Mutating a helical minibinder against RecO

Our starting design is a 63-residue minibinder, two helices joined by a short loop, that lies against a largely helical face of the DNA repair protein RecO from the Parcubacteria group.

Target sequence: MKSVEGIILKKTPRREADSVFTLYTKEHGLMHLQAKGVRKQTAKLKAGLSVFNWVELFYVPAKYLPIATDFKVKDDFKVVKNDIKRLKLASFLAHVMNRVFEPGLSDPAVWWSVLGYFNDINHPDLAREGMIKLVYSWCYRMLVLNGLKPPHSITGNLKSSTEFKNIVDGLFEYHFGINISKLI

Starting design: MSKEDEEIIEAAYRKLYFKLFESIKKSDNLADLVKVLDILEEEEEKIMELDRRLRRRERRRRR

The two are predicted to dock like this:
């Protein structure tokens, strides 16, 4: 029996009760799996396969996509799910992951940055300014991990939060076509 | 890699990212976080080297 550890980023409904799930996984990076509906096992999978859950997901290989068979929820990130502003931050990360990464390319640094992001935005005492700092720090980290680190001549002379945000905003738009401030 | 070795690597990453979170909370200025982010990059390279050493050691045990 095969398993992966991952965070569910997206759920795409299919015919009737079937769904395709996109996860970022520790073992395989971005990964798509299907869950077949209408049975008791499928109903249990629906309860555990909520978007933004951190799970261990059990699956079997298949011709089209691996078929999810069972799960264990490691964290359901309840603070995130009960706050629209935090949900936007989770959705922002999911958008970046789906746009920037290809399936099958695992990277431990990326995995831990994603998990850290979810743990951080799930903290109940995080104020809006802390959320902005967290998002931009994570975005800078994503640039570094993708070989797009700004030159030291730029980062070594930064004087303000506004200057840092402008650099990261520009690089995200140029390289990924993502407008950070619109999405958060 | 053995389960024990995986736990060692996992613990190292958790500690590193916990330090980063605490720095984000305390920082008044995003520009100062660049130094923290550069340190994180250096420490992460050390964790990746440890991971490679543990995987090589495990392969030798299996021969």
């Amino acid at each position: 029996m095969k398993s992966v550890e991952g965070i569910i980023l997206k759920k795409t409904p299919r015919r009737e009760a079937d769904s395709v799930f996109t996860l970022y996984t520790k073992e395989h990076g971005l990964m798509h799996l299907q869950a077949k509906g209408v049975r008791k096992q499928t109903a249990k999978l629906k309860a555990g396969l909520s978007v933004f859950n951190w799970v261990e997901l059990f699956y079997v290989p298949a011709k089209y996509l691996p078929i999810a068979t069972d799960f264990k929820v490691k964290d359901d990130f309840k603070v995130v799910k009960n706050d629209i502003k935090r949900l936007k931050l989770a959705s922002f990360l999911a958008h970046v992951m789906n746009r920037v990464f290809e399936p099958g390319l695992s990277d431990p640094a990326v995995w831990w940055s994603v998990l850290g992001y979810f743990n951080d935005i799930n903290h109940p005492d995080l104020a809006r300014e802390g959320m902005i700092k967290l998002v931009y720090s994570w975005c800078y980290r994503m640039l570094v991990l993708n070989g797009l680190k700004p030159p030291h001549s730029i980062t070594g002379n930064l004087k303000s939060s506004t200057e840092f945000k402008n650099i990261v905003d520009g690089l995200f738009e140029y390289h990924f076509g993502i407008n950070i401030s619109k999405l958060i | 890699m053995s389960k024990e070795d995986e736990e060692i690597i996992e613990a190292a990453y958790r500690k590193l990212y916990f330090k980063l979170f605490e720095s984000i909370k305390k920082s008044d200025n995003l520009a100062d976080l660049v130094k923290v982010l550069d340190i994180l990059e250096e420490e992460e390279e050390k964790i990746m080297e440890l991971d490679r050493r543990l995987r090589r050691r495990e392969r030798r045990r299996r021969r």

The binder's first helix runs past the target's W112, D120 and H123, and its loop meets the target's K133. The second helix sets hydrophobic side chains against the target's F164 and Y140, and acidic ones against K149 and R141. All structures and outcomes here come from computational prediction, and none is measured.

We begin with Y17F, on the first helix. The binder's tyrosine rests against the target's W112 and S113 and hydrogen-bonds to R141. This mutation likely leaves complex formation unaffected. Phenylalanine gives up the hydrogen bond but touches all three residues, so the hydroxyl seems dispensable while a ring sits here. The starting design remains the running best.

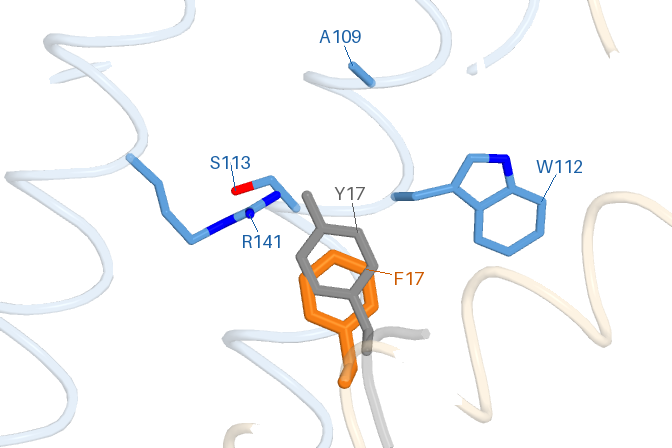
Y17F beside the target's W112, S113 and R141, with the old side chain gray, the new one orange and target residues blue. Throughout, dashed lines are the polar contacts of just the one model drawn; only those that persist from model to model count as bonds in the text.

Next is L37T, on the second helix, where leucine leans on the target's Y140. If you make this mutation, predicted binding stays put. Threonine still reaches Y140, which suggests that a smaller, more polar side chain can cover this spot. We keep leucine.

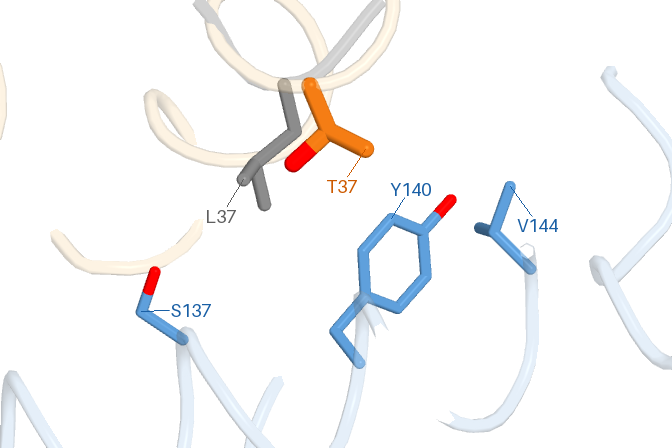
L37T with the target's S137, Y140 and V144.

Now take L30I, near the start of the second helix. The leucine nestles among the target's K133, Y136, S161, F164 and K165, and hydrogen-bonds to S161 through the backbone. Here the prediction is that binding is down. The model finds no reliable placement for this variant, so there are no contacts to read. Since the two side chains are isomers, shape may matter here.

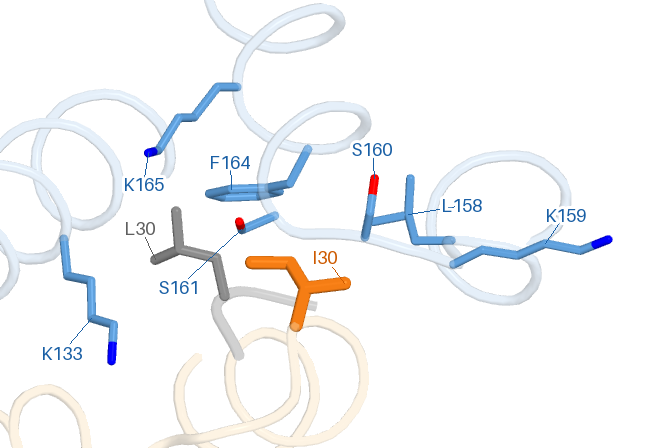
L30I with the target's K133, S161, F164 and K165.

L30V puts a shorter side chain in that same cluster. The predicted result is no real change. Valine keeps S161 and F164 but trades its other partners for the target's L158, K159 and S160, while the binder's L33 and L37 pick up F164. Valine branches near the backbone just as isoleucine does, so branching alone cannot explain the previous result. Perhaps its smaller size permits repacking. Leucine stays.

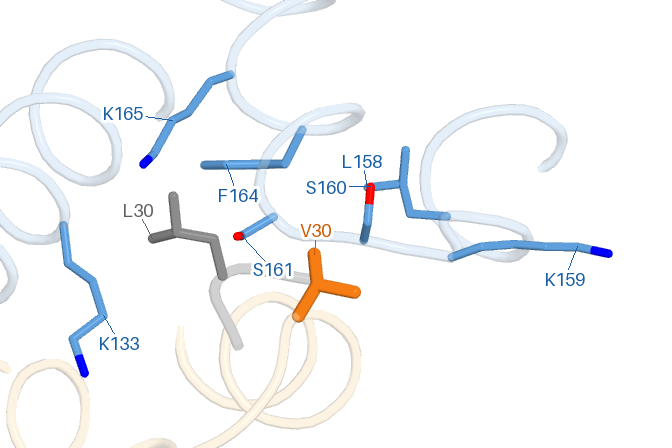
L30V with the target's L158, K159, S160, S161 and F164.

On the first helix, F21E replaces a ring that lies against the target's D120 and H123. Predicted affinity declines from the running best. No dependable bound arrangement emerges, but a plausible reason is that glutamate removes a broad packing surface and brings negative charge close to D120.

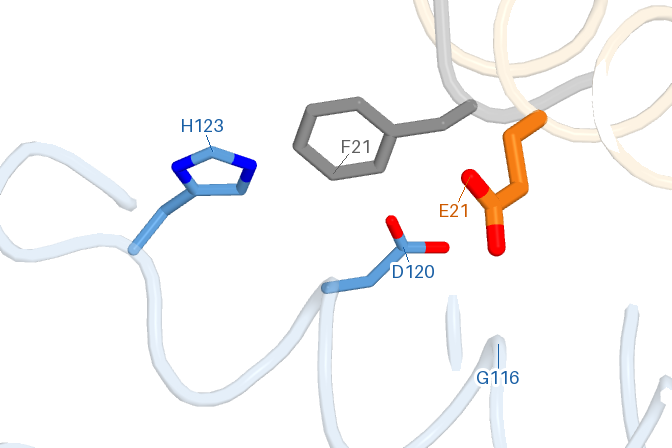
F21E with the target's G116, D120 and H123.

The next trial pairs L40Y with E45Q on the second helix. The binder's L40 touches the target's R141, while E45 has no consistent partner. Together they make for a better binder in the prediction, and both are carried forward. Neither new side chain keeps a lasting hold on the target, although the binder's F21 now also reaches L134. The contacts leave the gain largely unexplained, and we cannot credit either mutation alone.

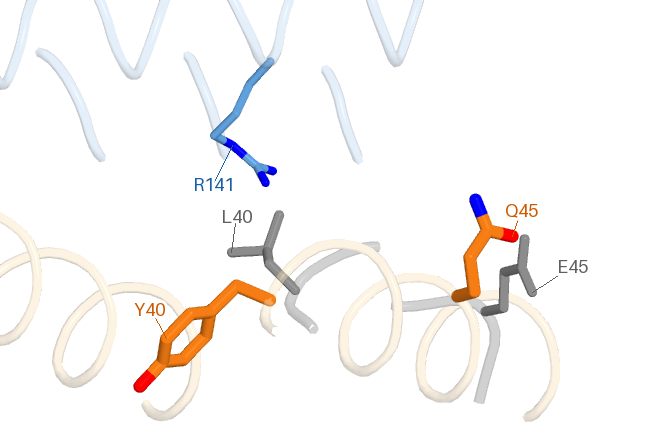
L40Y and E45Q with the target's R141.

F21L returns to the ring, now touching the target's D120, H123 and L134. It likely disfavors complex formation, and again the model cannot settle on a placement. Leucine adds no charge, so the two losses at this position suggest that the size or flatness of phenylalanine matters.

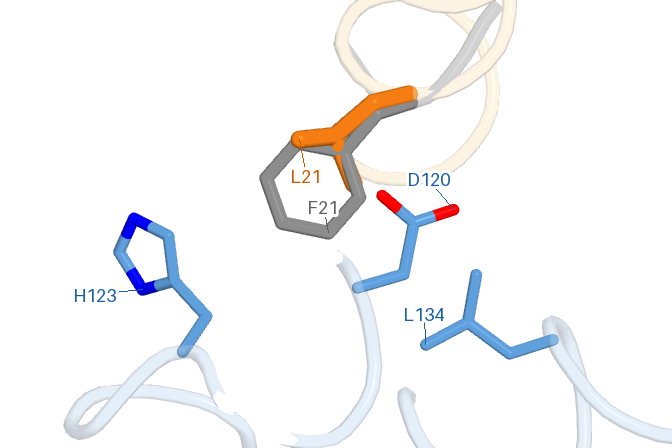
F21L with the target's D120, H123 and L134.

Farther along the second helix, M48I changes a methionine that touches the target's A109. Make this mutation and predicted binding goes up, so it joins the running best. Isoleucine has no stable target contact in this model, while the binder's R14 settles against W112. A less flexible side chain might help the helices sit together, but the contacts offer no clear explanation.

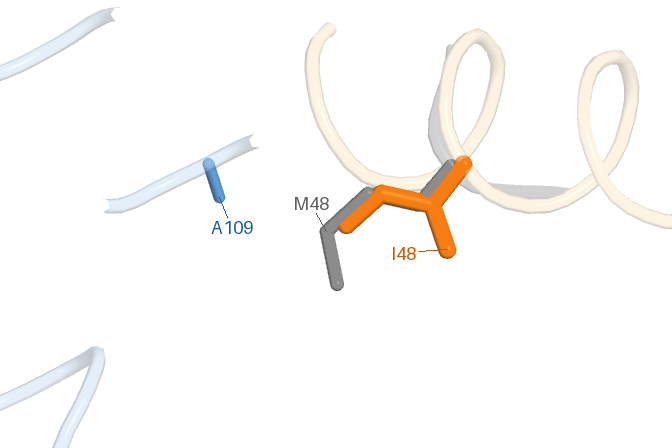
M48I with the target's A109.

In the loop we try S27T, where serine makes a backbone hydrogen bond with the target's K133. The computed verdict is that binding is up, and we keep threonine. The hydrogen bond persists, and the binder's L30 slips away from Y136. With no contact gained, one guess is that the extra methyl group steadies the loop.

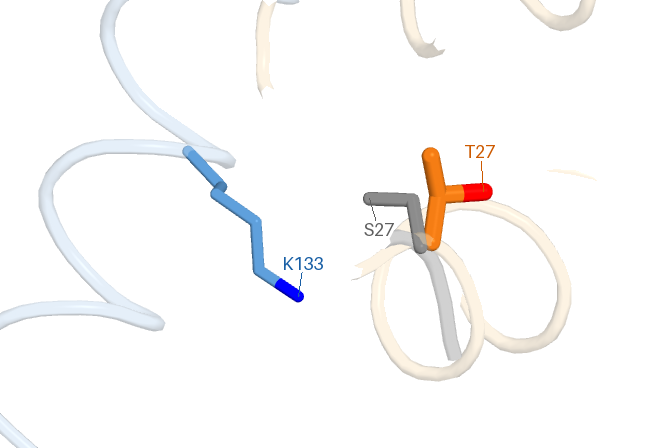
S27T with the target's K133.

L30Y brings an aromatic ring to the leucine's place among the target's K133, S161, F164 and K165. The prediction is a loss of binding. Tyrosine touches the same four residues, but the backbone hydrogen bond to S161 disappears, as does the contact between the binder's A31 and the target's S160. The bulkier ring may nudge this end of the helix out of position.

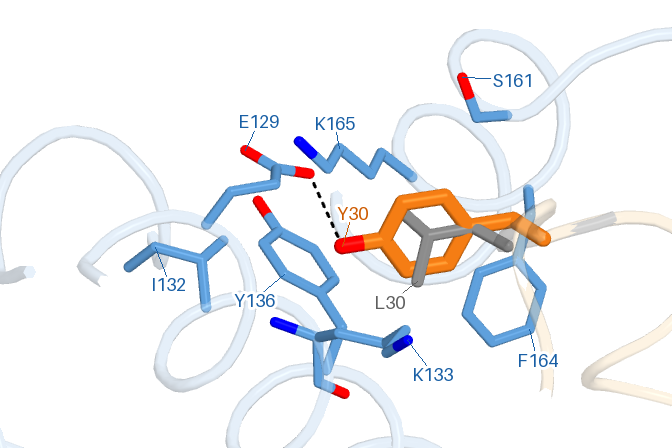
L30Y with the target's K133, S161, F164 and K165.

E10I and E44H come together, one on each helix. The binder's E10 forms a salt bridge with the target's K26 and touches W112, while E44 forms one with R141. Predicted affinity falls far below the running best. Isoleucine finds no regular partner, histidine touches only A109, and several other contacts vanish. Losing two salt bridges is a likely cause, though we cannot divide the blame.

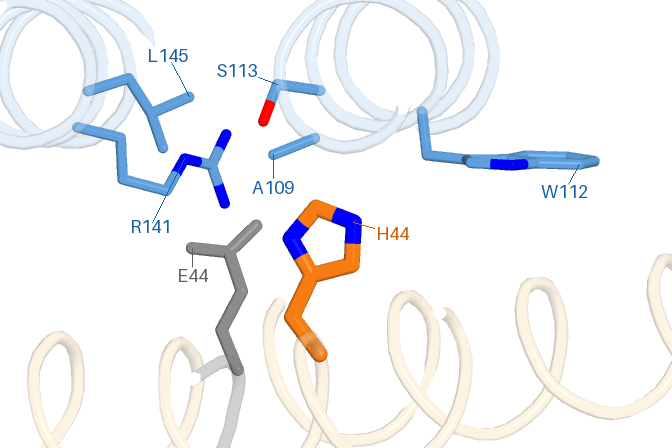
E44H with the target's A109, W112 and R141.

With L30E, a charge takes the leucine's place beside the target's K133, S161, F164 and K165. This makes for a much worse binder in the model. Despite the two nearby lysines, glutamate touches only S161. The site apparently needs nonpolar packing against F164 and the lysines' carbon chains more than an opposite charge.

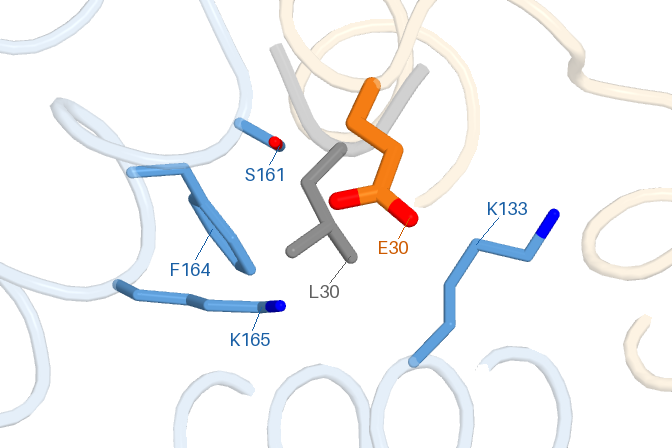
L30E with the target's K133, S161, F164 and K165.

One helical turn away, L33I alters a leucine that only grazes the target's K133 and S137. It likely disfavors complex formation, and strongly. Isoleucine reaches F164, but the binder's Y17 and L20 lose their packing against R141, and its V34 loses L158. Changes so widespread suggest that this residue helps set how both helices sit.

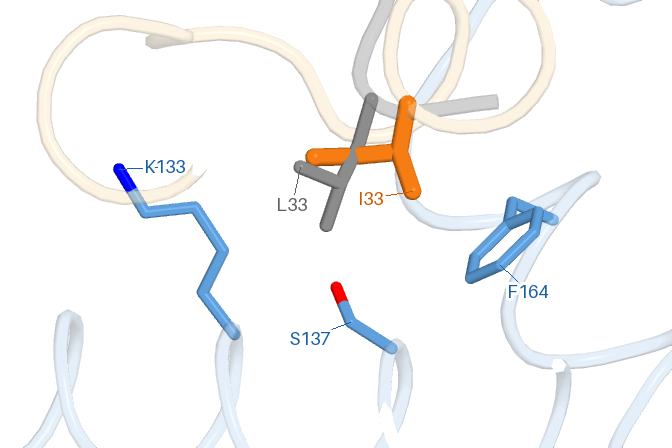
L33I with the target's K133, S137 and F164.

D38T changes a second-helix aspartate that hydrogen-bonds to the target's Y140 and forms a salt bridge with K149. With this mutation, predicted binding goes down. Threonine holds neither partner, probably because it lacks the carboxylate that served both, and new contacts around the binder's loop do not appear to compensate.

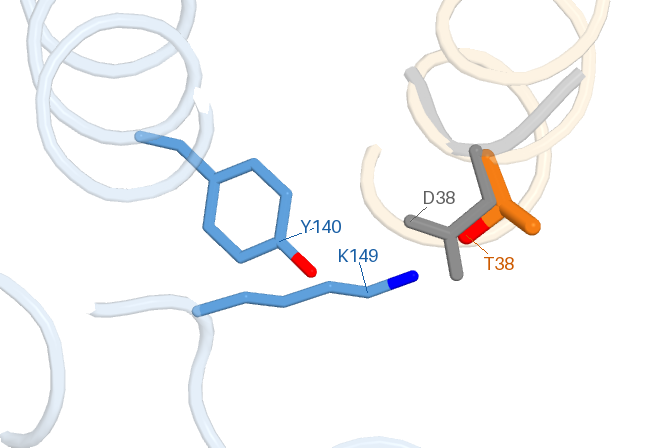
D38T with the target's Y140 and K149.

D51E lengthens an acidic side chain on the second helix that just brushes the target's P108. The model has binding sharply down. Glutamate brushes P108 just as lightly and no other contact changes, so the contacts do not account for this result.

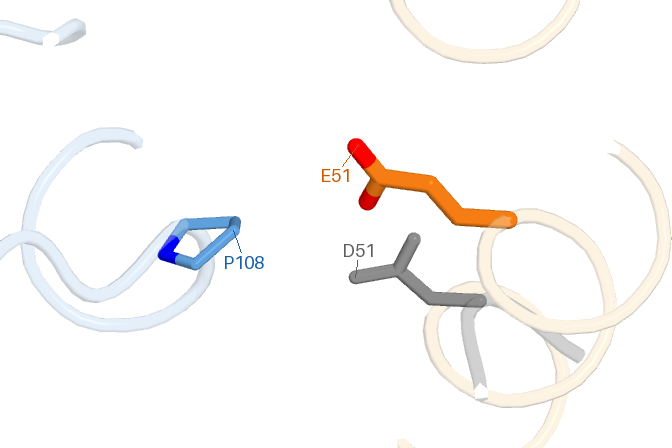
D51E with the target's P108.

Y17N revisits the tyrosine that lies against the target's W112, S113 and R141 and hydrogen-bonds to R141. The predicted result is a large gain, and we keep it. Asparagine gives up the ring's packing but retains a hydrogen bond to R141 and adds one to the backbone of W112. Since tyrosine and phenylalanine fare alike, the advantage plausibly comes from a compact amide that reaches both polar partners.

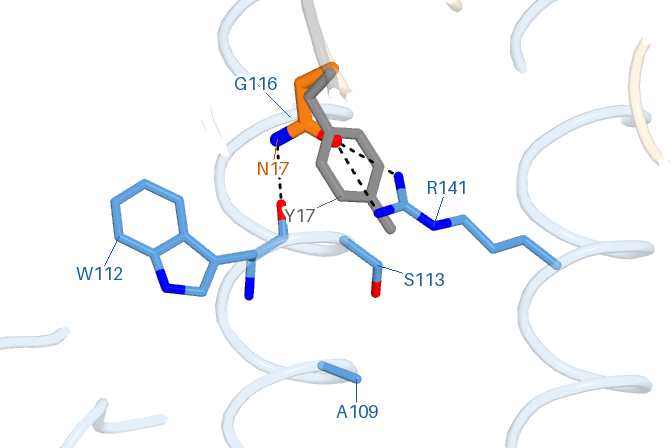
Y17N with the target's W112, S113 and R141.

The best design overall carries Y17N, S27T, L40Y, E45Q and M48I. It is predicted to bind far better than the start, with a confidently modelled interface.

Final design: MSKEDEEIIEAAYRKLNFKLFESIKKTDNLADLVKVLDIYEEEEQKIIELDRRLRRRERRRRR

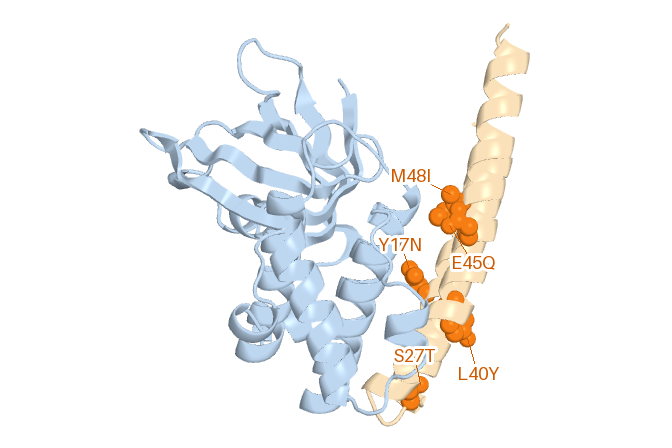
The final complex, with the target pale blue, the binder pale orange and the side chains that differ from the start as orange spheres.

So what does this target want? On the binder's first helix, the predictions favor a small hydrogen-bonding amide at 17, linking the target's W112 and R141, and phenylalanine at 21, against D120, H123 and L134. In the loop they favor threonine at 27, with its backbone bond to K133. On the second helix they favor leucine or valine at 30, beside the target's F164, leucine at 33, and aspartate at 38 for Y140 and K149. Position 37 accepts leucine or threonine. Isoleucine at 48 and the pairing of Y40 with Q45 are also favored, for less obvious reasons.

The predictions argue against isoleucine, tyrosine or glutamate at 30, leucine or glutamate at 21, and removing the acids at 10 and 44 together. They also warn that a light contact does not make a position safe to change, since even conservative swaps at 33 and 51 carry a large predicted cost.